# A nanobody against an acetolactate synthase small subunit

The target was the acetolactate synthase small subunit from a Candidatus Saccharibacteria bacterium: MKREGDHTYTLTLHVWNRPGVLVRCAQVFNRRSHNIESLHVTASGDEDISIMTITAFGKPAKMHQIVMQLQKIIDVKSVAEHQEA

The starting binder was this nanobody: DVQLVESGGGLVQPGGSLRLSCAASGRISSDDLMGWFRQAPGKEREFVVAIMWGGLIIDAVSLEGRFTISRDNAKNTVYLQINSLRPEDTAVYYCASVDLGLHNSFDVNTHYDYWGQGTLVTVSS

In silico complex, binder last:
Amino acid sequence: MKREGDHTYTLTLHVWNRPGVLVRCAQVFNRRSHNIESLHVTASGDEDISIMTITAFGKPAKMHQIVMQLQKIIDVKSVAEHQEA
Amino acid sequence: DVQLVESGGGLVQPGGSLRLSCAASGRISSDDLMGWFRQAPGKEREFVVAIMWGGLIIDAVSLEGRFTISRDNAKNTVYLQINSLRPEDTAVYYCASVDLGLHNSFDVNTHYDYWGQGTLVTVSS
């Protein structure tokens, strides 16, 4: 649910293609009680790497904290954050 | 395997409300994502909303806040509250589940492993 002062964010993650990485990323949002708008994980052209796309609403400071937590997950290689209008 | 049984469908008048239930049984994981879909006559099945047993909600924002998902972990049941019902909400509503811990590719709109038989909601015209 989008609230006043919220922005739409698209997070693009490159992750090792291993079971459980999807759940661990989703749990970062869950532990902070932060709903997700969409979730998609697909192949990248490298068999070992998947691309995960998560969209969510939130305030900049909270989204930055989520990005920092995602970056600490062992199987997460990178996180790119994009704030939409 | 997981078995899903929907209930709570019926005939309602426009502007009314209805609560659907989806009881899950079998091999249930805390990593399961439970989703609601609907299929109107002659239309493709569409995603409504989903919830993990831990409480994370994935919500396809286009539904104007009229659809609310909740869960009762003790009963392994998720609920879909539908408010301000309109004739276009007439559809068979399906519960679906997927164990996210078992997958390394996923699209919340399409990739569910287990499906219920559906419960019909009819909103009178």
């Amino acid at each position: 649910m989008k609230r006043e002062g919220d922005h739409t964010y698209t997070l693009t993650l490159h992750v090792w293609n291993r079971p459980g990485v999807l759940v661990r990323c989703a749990q970062v949002f869950n532990r902070r009680s932060h709903n997700i708008e969409s979730l998609h994980v697909t192949a990248s052209g490298d068999e070992d790497i998947s691309i995960m796309t998560i969209t969510a609403f939130g305030k900049p400071a909270k989204m930055h904290q989520i990005v920092m937590q995602l970056q600490k997950i062992i199987d997460v290689k990178s996180v790119a954050e994009h704030q939409e209008a | 395997d997981v078995q899903l049984v929907e209930s709570g469908g019926g005939l309602v008048q426009p502007g009314g409300s209805l609560r659907l239930s989806c009881a899950a049984s079998g091999r249930i994981s805390s990593d399961d994502l439970m989703g609601w879909f609907r299929q109107a006559p002659g239309k493709e099945r569409e995603f409504v909303v989903a919830i993990m047993w831990g409480g994370l909600i994935i919500d396809a924002v286009s539904l104007e806040g009229r659809f609310t998902i909740s869960r009762d972990n003790a009963k392994n049941t998720v609920y879909l509250q539908i408010n301000s019902l309109r004739p276009e909400d007439t559809a068979v509503y399906y519960c679906a589940s997927v164990d996210l811990g078992l997958h390394n590719s996923f699209d919340v709109n399409t990739h569910y492993d287990y499906w219920g038989q559906g419960t019909l909601v009819t909103v009178s015209s």

The site combined a target helix, including Leu22 through Asn30, a strand from Ile36 to Val41, and neighboring loops. The nanobody approached mainly with CDR2 and CDR3, both making backbone hydrogen bonds to that strand. Numbering runs sequentially along each chain, without an antibody scheme.

All structures and binding changes here came from computation, not experiment. Each design carried a pair of binder swaps and was compared with the parent sequence, the best one so far.

## Along the target's strand

The first design changed isoleucine 58 to arginine and serine 105 to phenylalanine, and predicted affinity fell. Ile58 in CDR2 had rested against the target's Ile36 and Leu39, while Ser105 in CDR3 grazed its Val41. The variant could not be placed reliably, perhaps because a charge suited that greasy patch poorly.

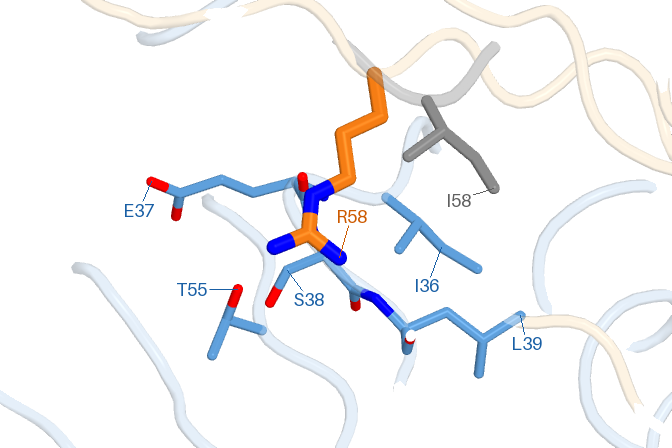
Isoleucine 58 to arginine, overlaid on the parent's pose, with the old side chain gray, the new one orange, and target residues including Ile36 and Leu39 blue. Each close-up shows one of several predicted models, with close polar atoms joined by dashes; some don't hold up in repeat predictions, and the text doesn't count them.

Aspartate 59 to glycine, with asparagine 104 to glutamine, was predicted to be helpful. Position 59 kept its backbone hydrogen bond to the target's Ile36, and the longer amide at 104 still bonded to its Asn17. The binder's framework Val61 gained contact with the target's Met1, but such similar contacts did not explain the gain. This became the parent sequence.

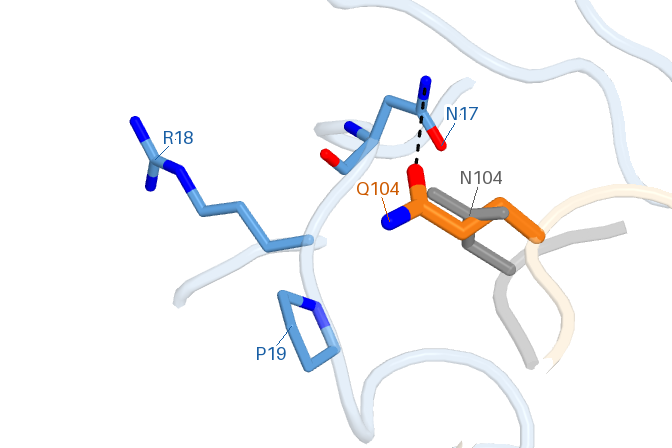
Asparagine 104 to glutamine beside the target's Asn17, Arg18 and Pro19.

With glycine 59 to tyrosine and glutamine 104 to tyrosine, predicted affinity dropped sharply. No dependable complex emerged. The rings may have crowded the bonds these positions had made to the target's Ile36 and Asn17.

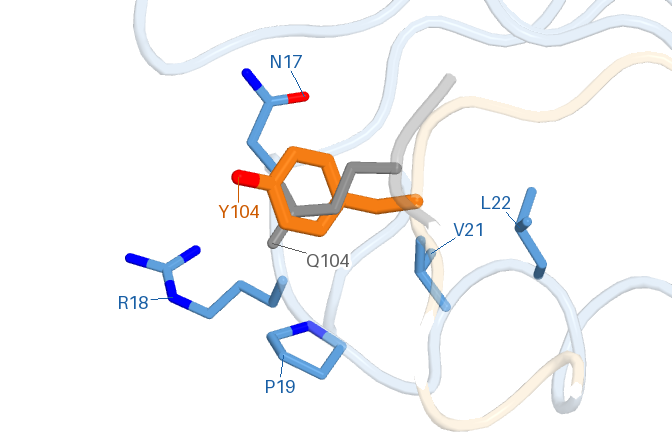
Glutamine 104 to tyrosine near the target's Asn17, Pro19 and Leu22.

## CDR2 between helix and strand

Methionine 52 to serine and isoleucine 58 to leucine gave a design predicted to bind far more weakly. Met52 had brushed the target helix at Val23, Ala26 and Gln27, and Ile58 had leaned on the target's Ile36. The new arrangement was uncertain; lost bulk at 52 or altered branching at 58 could have been responsible.

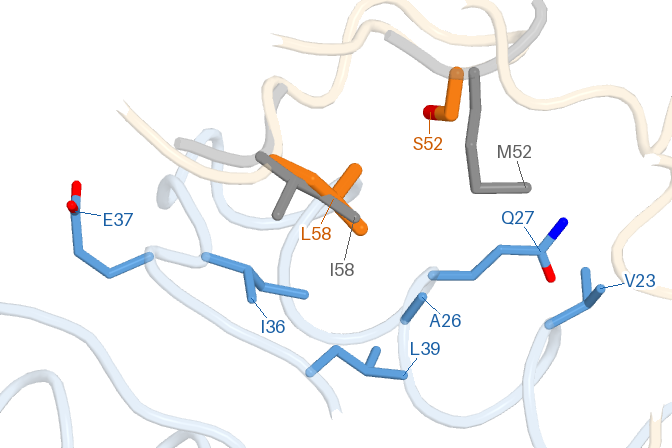
Methionine 52 to serine and isoleucine 58 to leucine, with the target's Ala26, Gln27 and Ile36.

Leucine 56 to phenylalanine, alongside serine 105 to glycine, was predicted to be very harmful. Leu56 had nestled among the target's Ala26, Phe29, Asn30 and Ile36, and Ser105 in this parent bonded to the backbone of the target's Ala43. Glycine gave up that hydroxyl and the ring may have fitted badly, though no trustworthy structure was available to tell.

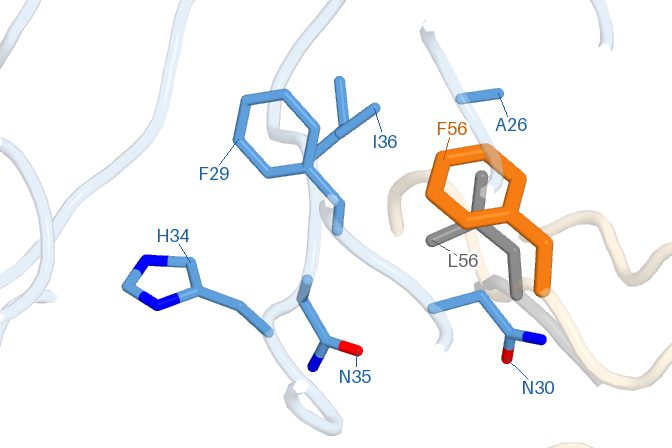
Leucine 56 to phenylalanine among the target's Ala26, Phe29, Asn30 and Ile36.

Predicted affinity also decreased steeply for glycine 55 to tyrosine with leucine 56 to tyrosine. Both positions had lain by the target's Asn30, where adjacent rings plausibly needed too much room. The binding geometry remained unresolved.

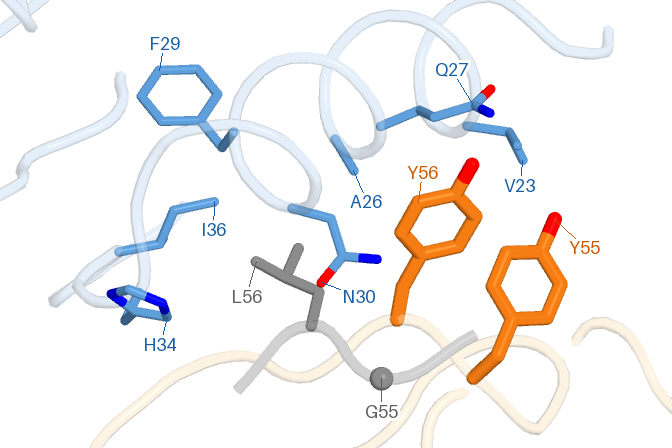
Glycine 55 to tyrosine and leucine 56 to tyrosine near the target's Phe29 and Asn30.

Next came leucine 56 to alanine and isoleucine 57 to lysine, and predicted affinity rose. Ala56 surrendered leucine's hydrophobic contacts but kept the backbone bond to the target's Asn30 and touched its Ser33. Lys57 held the backbone pairing with the target's Ile36 and added a backbone hydrogen bond to its Asn35.

Nearby, the binder's Met52 settled against the target's Ala26 and Asn30, and its Gly55 also bonded to Asn30. A smaller residue at 56 may have let the loop sit closer, although neither swap was tested alone. Both passed into the new parent sequence.

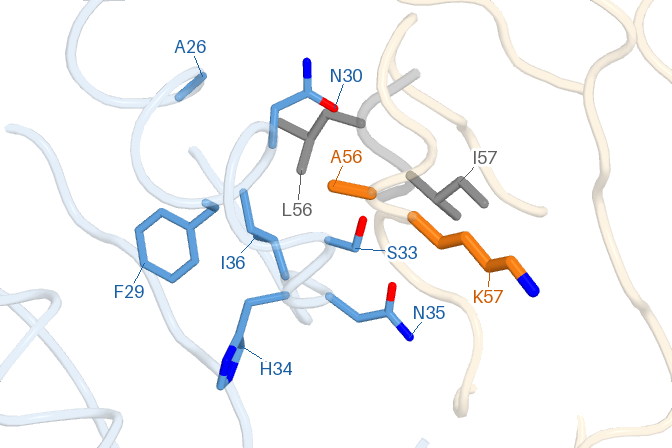
Leucine 56 to alanine and isoleucine 57 to lysine beside the target's Asn30, Ser33, Asn35 and Ile36.

Changing tryptophan 53 to isoleucine and isoleucine 58 to alanine sent predicted affinity far down. Position 53 only skimmed the target's Asn30 either way, but Ala58 scarcely reached its Ile36. The binder's Gly55 and Ala56 lost their bonds to Asn30, and its Val61 left the target's Phe57. New CDR3 contacts apparently could not offset a loosened CDR2.

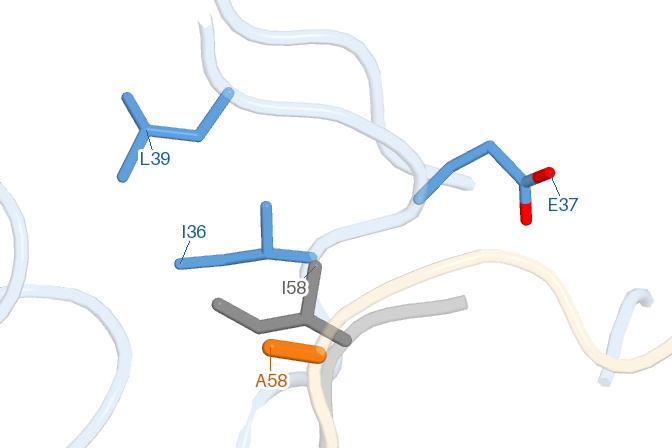
Isoleucine 58 to alanine opposite the target's Ile36, Glu37 and Leu39.

## The loops flanking the site

Lysine 57 to isoleucine and glutamine 104 to asparagine restored the starting residues there, and the design was predicted to bind much more weakly. Ile57 kept its hydrogen bonds but no longer rested on the target's Asn35. In this parent, Gln104 had bonded to both the side chain and backbone of the target's Asn17 and lain against its Arg18 and Pro19. The shorter Asn104 lost the backbone bond and Pro19, suggesting that reach mattered at one or both positions.

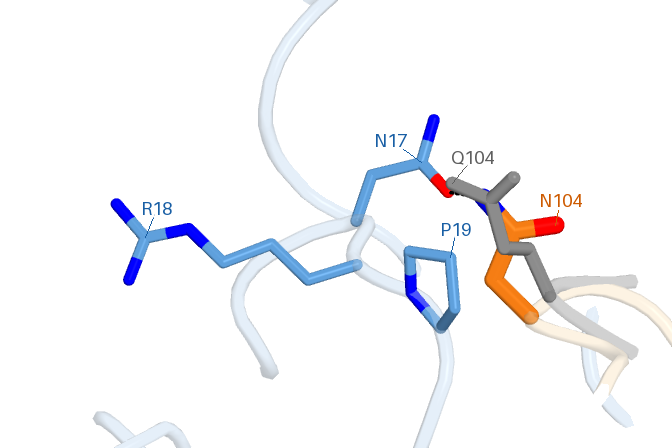
Glutamine 104 to asparagine beside the target's Asn17, Arg18 and Pro19.

## The helix face and its neighbors

Serine 30 to glutamate, paired with phenylalanine 106 to glycine, was predicted to be harmful. Glu30 in CDR1 preserved a backbone bond to the target's Gln27, and Gly106 preserved one to its Val41. But the ring's hydrophobic contact with the target's Leu22 and Leu39 vanished, a likely cost, and the binder's Gln104 lost its bond to the target backbone at Asn17.

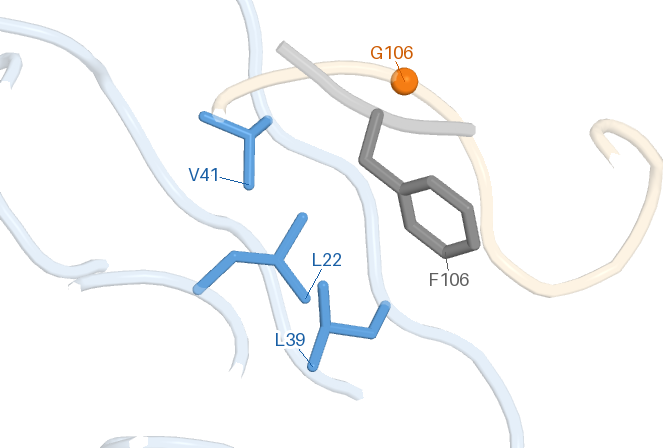
Phenylalanine 106 to glycine near the target's Leu22, Leu39 and Val41.

For methionine 52 to leucine with isoleucine 58 to asparagine, predicted affinity fell heavily. The original side chains had covered the target's Ala26, Asn30 and Ile36. The variant found no convincing placement; a polar amide against Ile36 was one plausible liability.

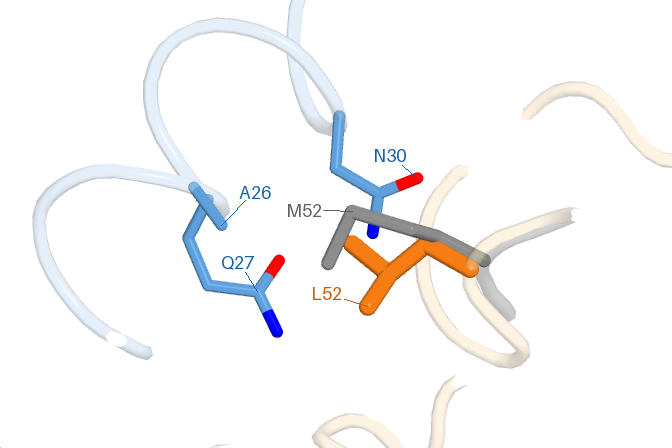
Methionine 52 to leucine, overlaid on the parent's pose, by the target's Ala26, Gln27 and Asn30.

A design with alanine 56 to histidine and lysine 57 to serine was predicted to bind far more weakly, and its structure was in doubt. Histidine may have crowded alanine's place by the target's Asn30 and Ser33, while serine offered less side chain to lay against its Asn35.

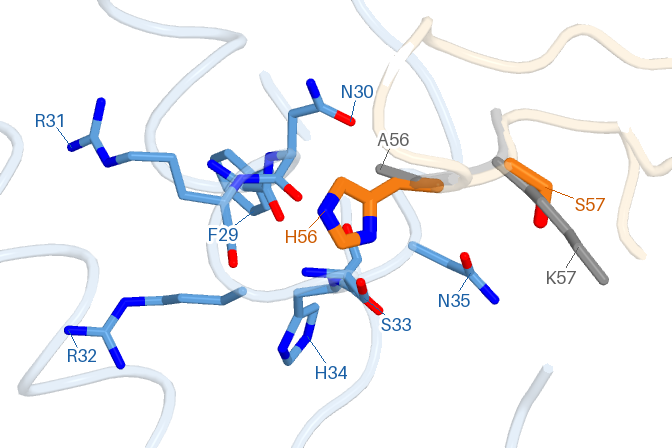
Alanine 56 to histidine and lysine 57 to serine, overlaid on the parent's pose, along the target's Asn30, Ser33 and Asn35.

Aspartate 31 to leucine and glycine 54 to glutamine were together predicted to be harmless, with affinity about level. Leu31 touched the target's Val23 as aspartate had, and Gln54 reached its Gln27 while retaining a backbone bond to its Asn30. The binder shifted, gaining helix contacts but losing hydrogen bonds from its Gly55 and Lys57. The changes seemed to cancel, and the parent sequence stayed.

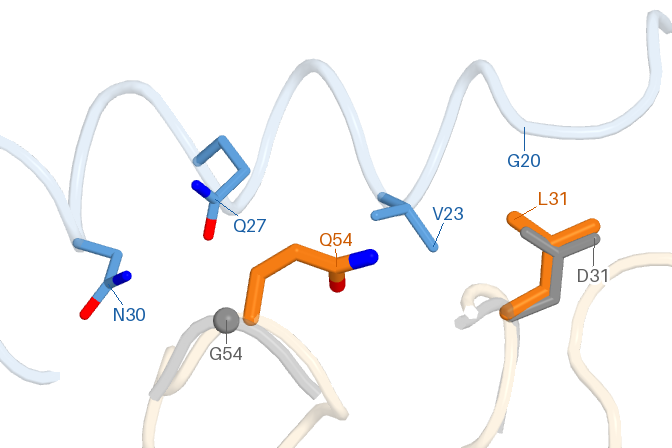
Aspartate 31 to leucine and glycine 54 to glutamine near the target's Val23, Gln27 and Asn30, with the parent overlaid on the new pose.

Glycine 54 to serine with phenylalanine 106 to aspartate brought a large decrease in predicted affinity. Gly54 had bonded to the target's Asn30, and Phe106 had covered its Leu22 and Leu39. No reliable complex was obtained, but a carboxylate would be an awkward neighbor for those leucines.

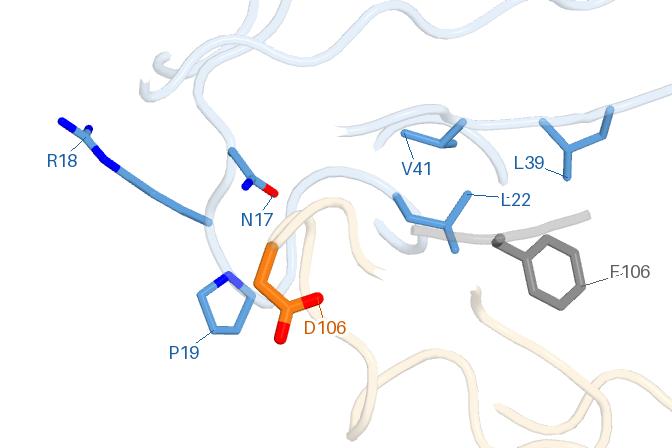
Phenylalanine 106 to aspartate, overlaid on the parent's pose, near the target's Leu22, Leu39 and Val41.

Leucine 100 to phenylalanine and phenylalanine 106 to isoleucine were predicted to be strongly harmful. Phe100 in CDR3 added the target's Ala26 to existing contacts with its Leu22 and Val23. However, Ile106 did not reach the target's Leu22 or Leu39, and the binder's Gln104 lost its hydrogen bonds to the target's Asn17. Hydrophobicity alone seemed insufficient at 106.

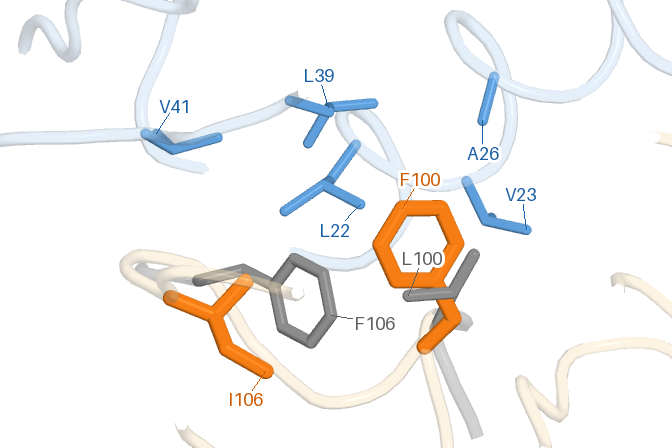
Leucine 100 to phenylalanine and phenylalanine 106 to isoleucine by the target's Leu22, Val23, Ala26 and Leu39.

## The strand and the contacts around it

The design carrying serine 105 to valine and valine 108 to phenylalanine was predicted to bind more tightly. Val105 remained marginal, just brushing the target's Val41. Phe108 kept the backbone bond to the target's Leu39 and spread its ring over Ser38, Leu39 and His40. The binder's Phe106 also gained side-chain contact with Val41, and its Asp107 bonded to His40. Broader coverage of the strand seemed the likeliest explanation, and both swaps joined the parent sequence.

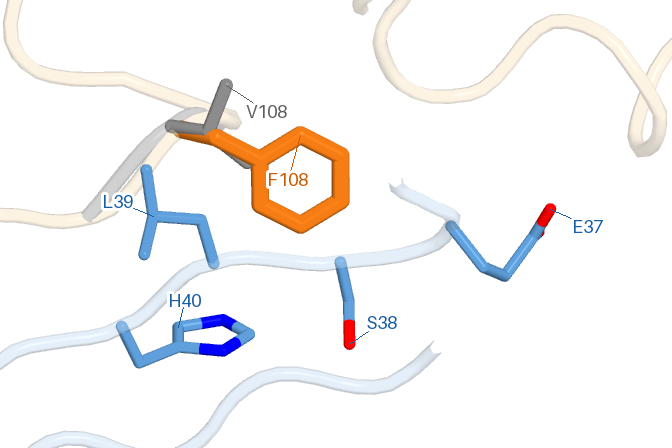
Valine 108 to phenylalanine over the target's Ser38, Leu39 and His40.

After alanine 56 to serine and isoleucine 58 to threonine, predicted affinity fell a long way. These swaps brought hydroxyls to positions that had touched the target's Asn30, Ser33 and Ile36. Burying them without partners could have been costly, though the complex was too uncertain to show it.

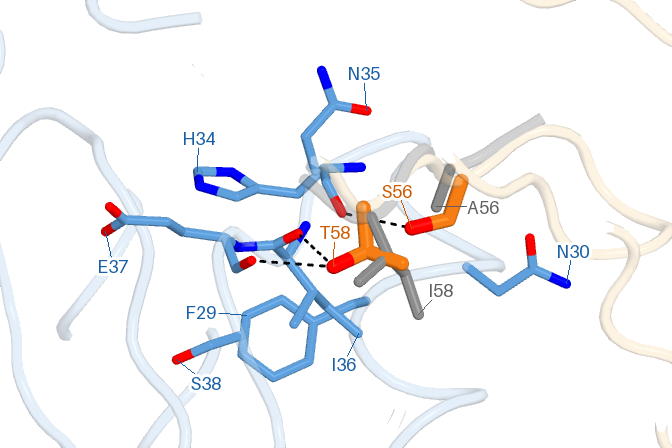
Alanine 56 to serine and isoleucine 58 to threonine near the target's Asn30, Asn35 and Ile36.

Glycine 59 to leucine, together with leucine 100 to isoleucine, was predicted to be very harmful and gave no credible arrangement. Added bulk might have disturbed Gly59's backbone pairing with the target's Ile36, or altered branching at 100 might have spoiled the fit against its Leu22 and Val23.

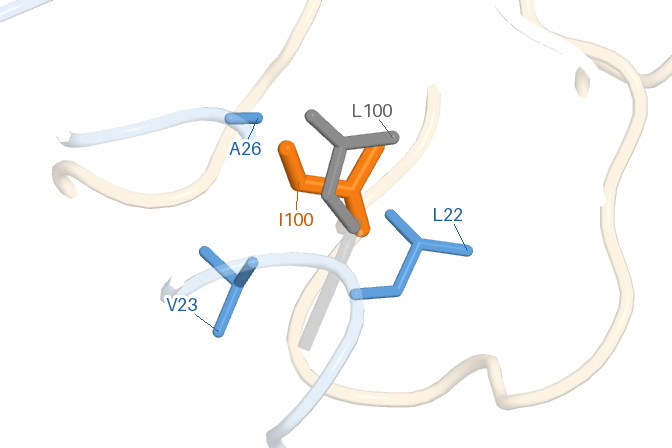
Leucine 100 to isoleucine facing the target's Leu22, Val23 and Ala26.

With glycine 54 to asparagine and glutamine 104 to leucine, predicted affinity decreased greatly. Gly54 had made backbone bonds to the target's Asn30 and Ser33, and leucine's side chain could not reproduce glutamine's hydrogen bonds to its Asn17. Without a dependable structure, the blame could not be divided.

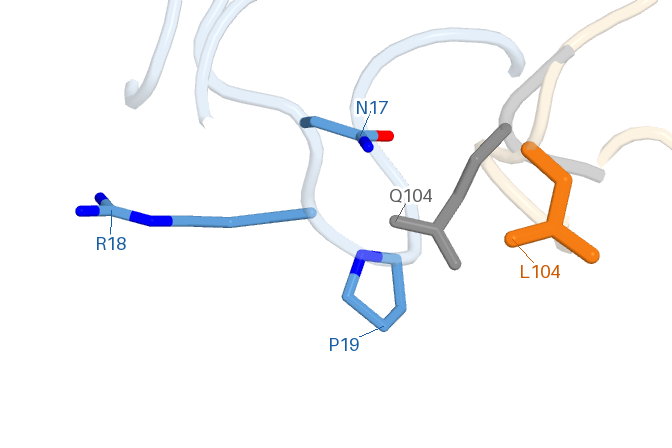
Glutamine 104 to leucine, overlaid on the parent's pose, beside the target's Asn17, Arg18 and Pro19.

## The whole interface

The best design carried Ala56, Lys57, Gly59, Gln104, Val105 and Phe108. It had a confidently modelled interface and was predicted to bind far more tightly than the start.

Its sequence was: DVQLVESGGGLVQPGGSLRLSCAASGRISSDDLMGWFRQAPGKEREFVVAIMWGGAKIGAVSLEGRFTISRDNAKNTVYLQINSLRPEDTAVYYCASVDLGLHQVFDFNTHYDYWGQGTLVTVSS

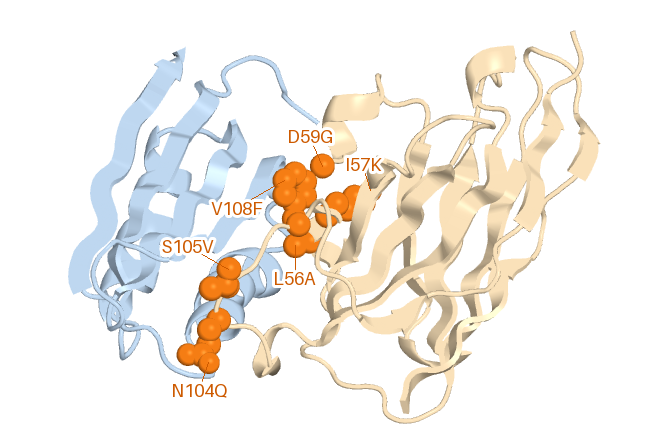
The final complex, with the target pale blue, the binder pale orange, and side chains differing from the start as orange spheres.

Because swaps came in pairs, each preference remained an inference. The predictions favored backbone pairing with the target's strand, from binder positions 57 and 59 to Ile36, 108 to Leu39, and 106 to Val41. Around that pairing, they favored nonpolar side chains of particular shapes: isoleucine at 58 against the target's Ile36, methionine at 52 and leucine at 100 against its helix, and phenylalanines at 106 and 108 over its leucines and strand.

At the polar margins, they favored a compact CDR2, with alanine at 56 beside the target's Asn30, lysine at 57 along its Asn35, and glycine at 59. In CDR3, they favored glutamine at 104, long enough to bond to the target's Asn17 and its backbone, with aspartate retained at 107 against its His40. The changes to avoid, on these predictions, were rings at 55 or 56, bulk at 59, polar or reshaped side chains at 58, and loss of the long amide at 104 or the ring at 106.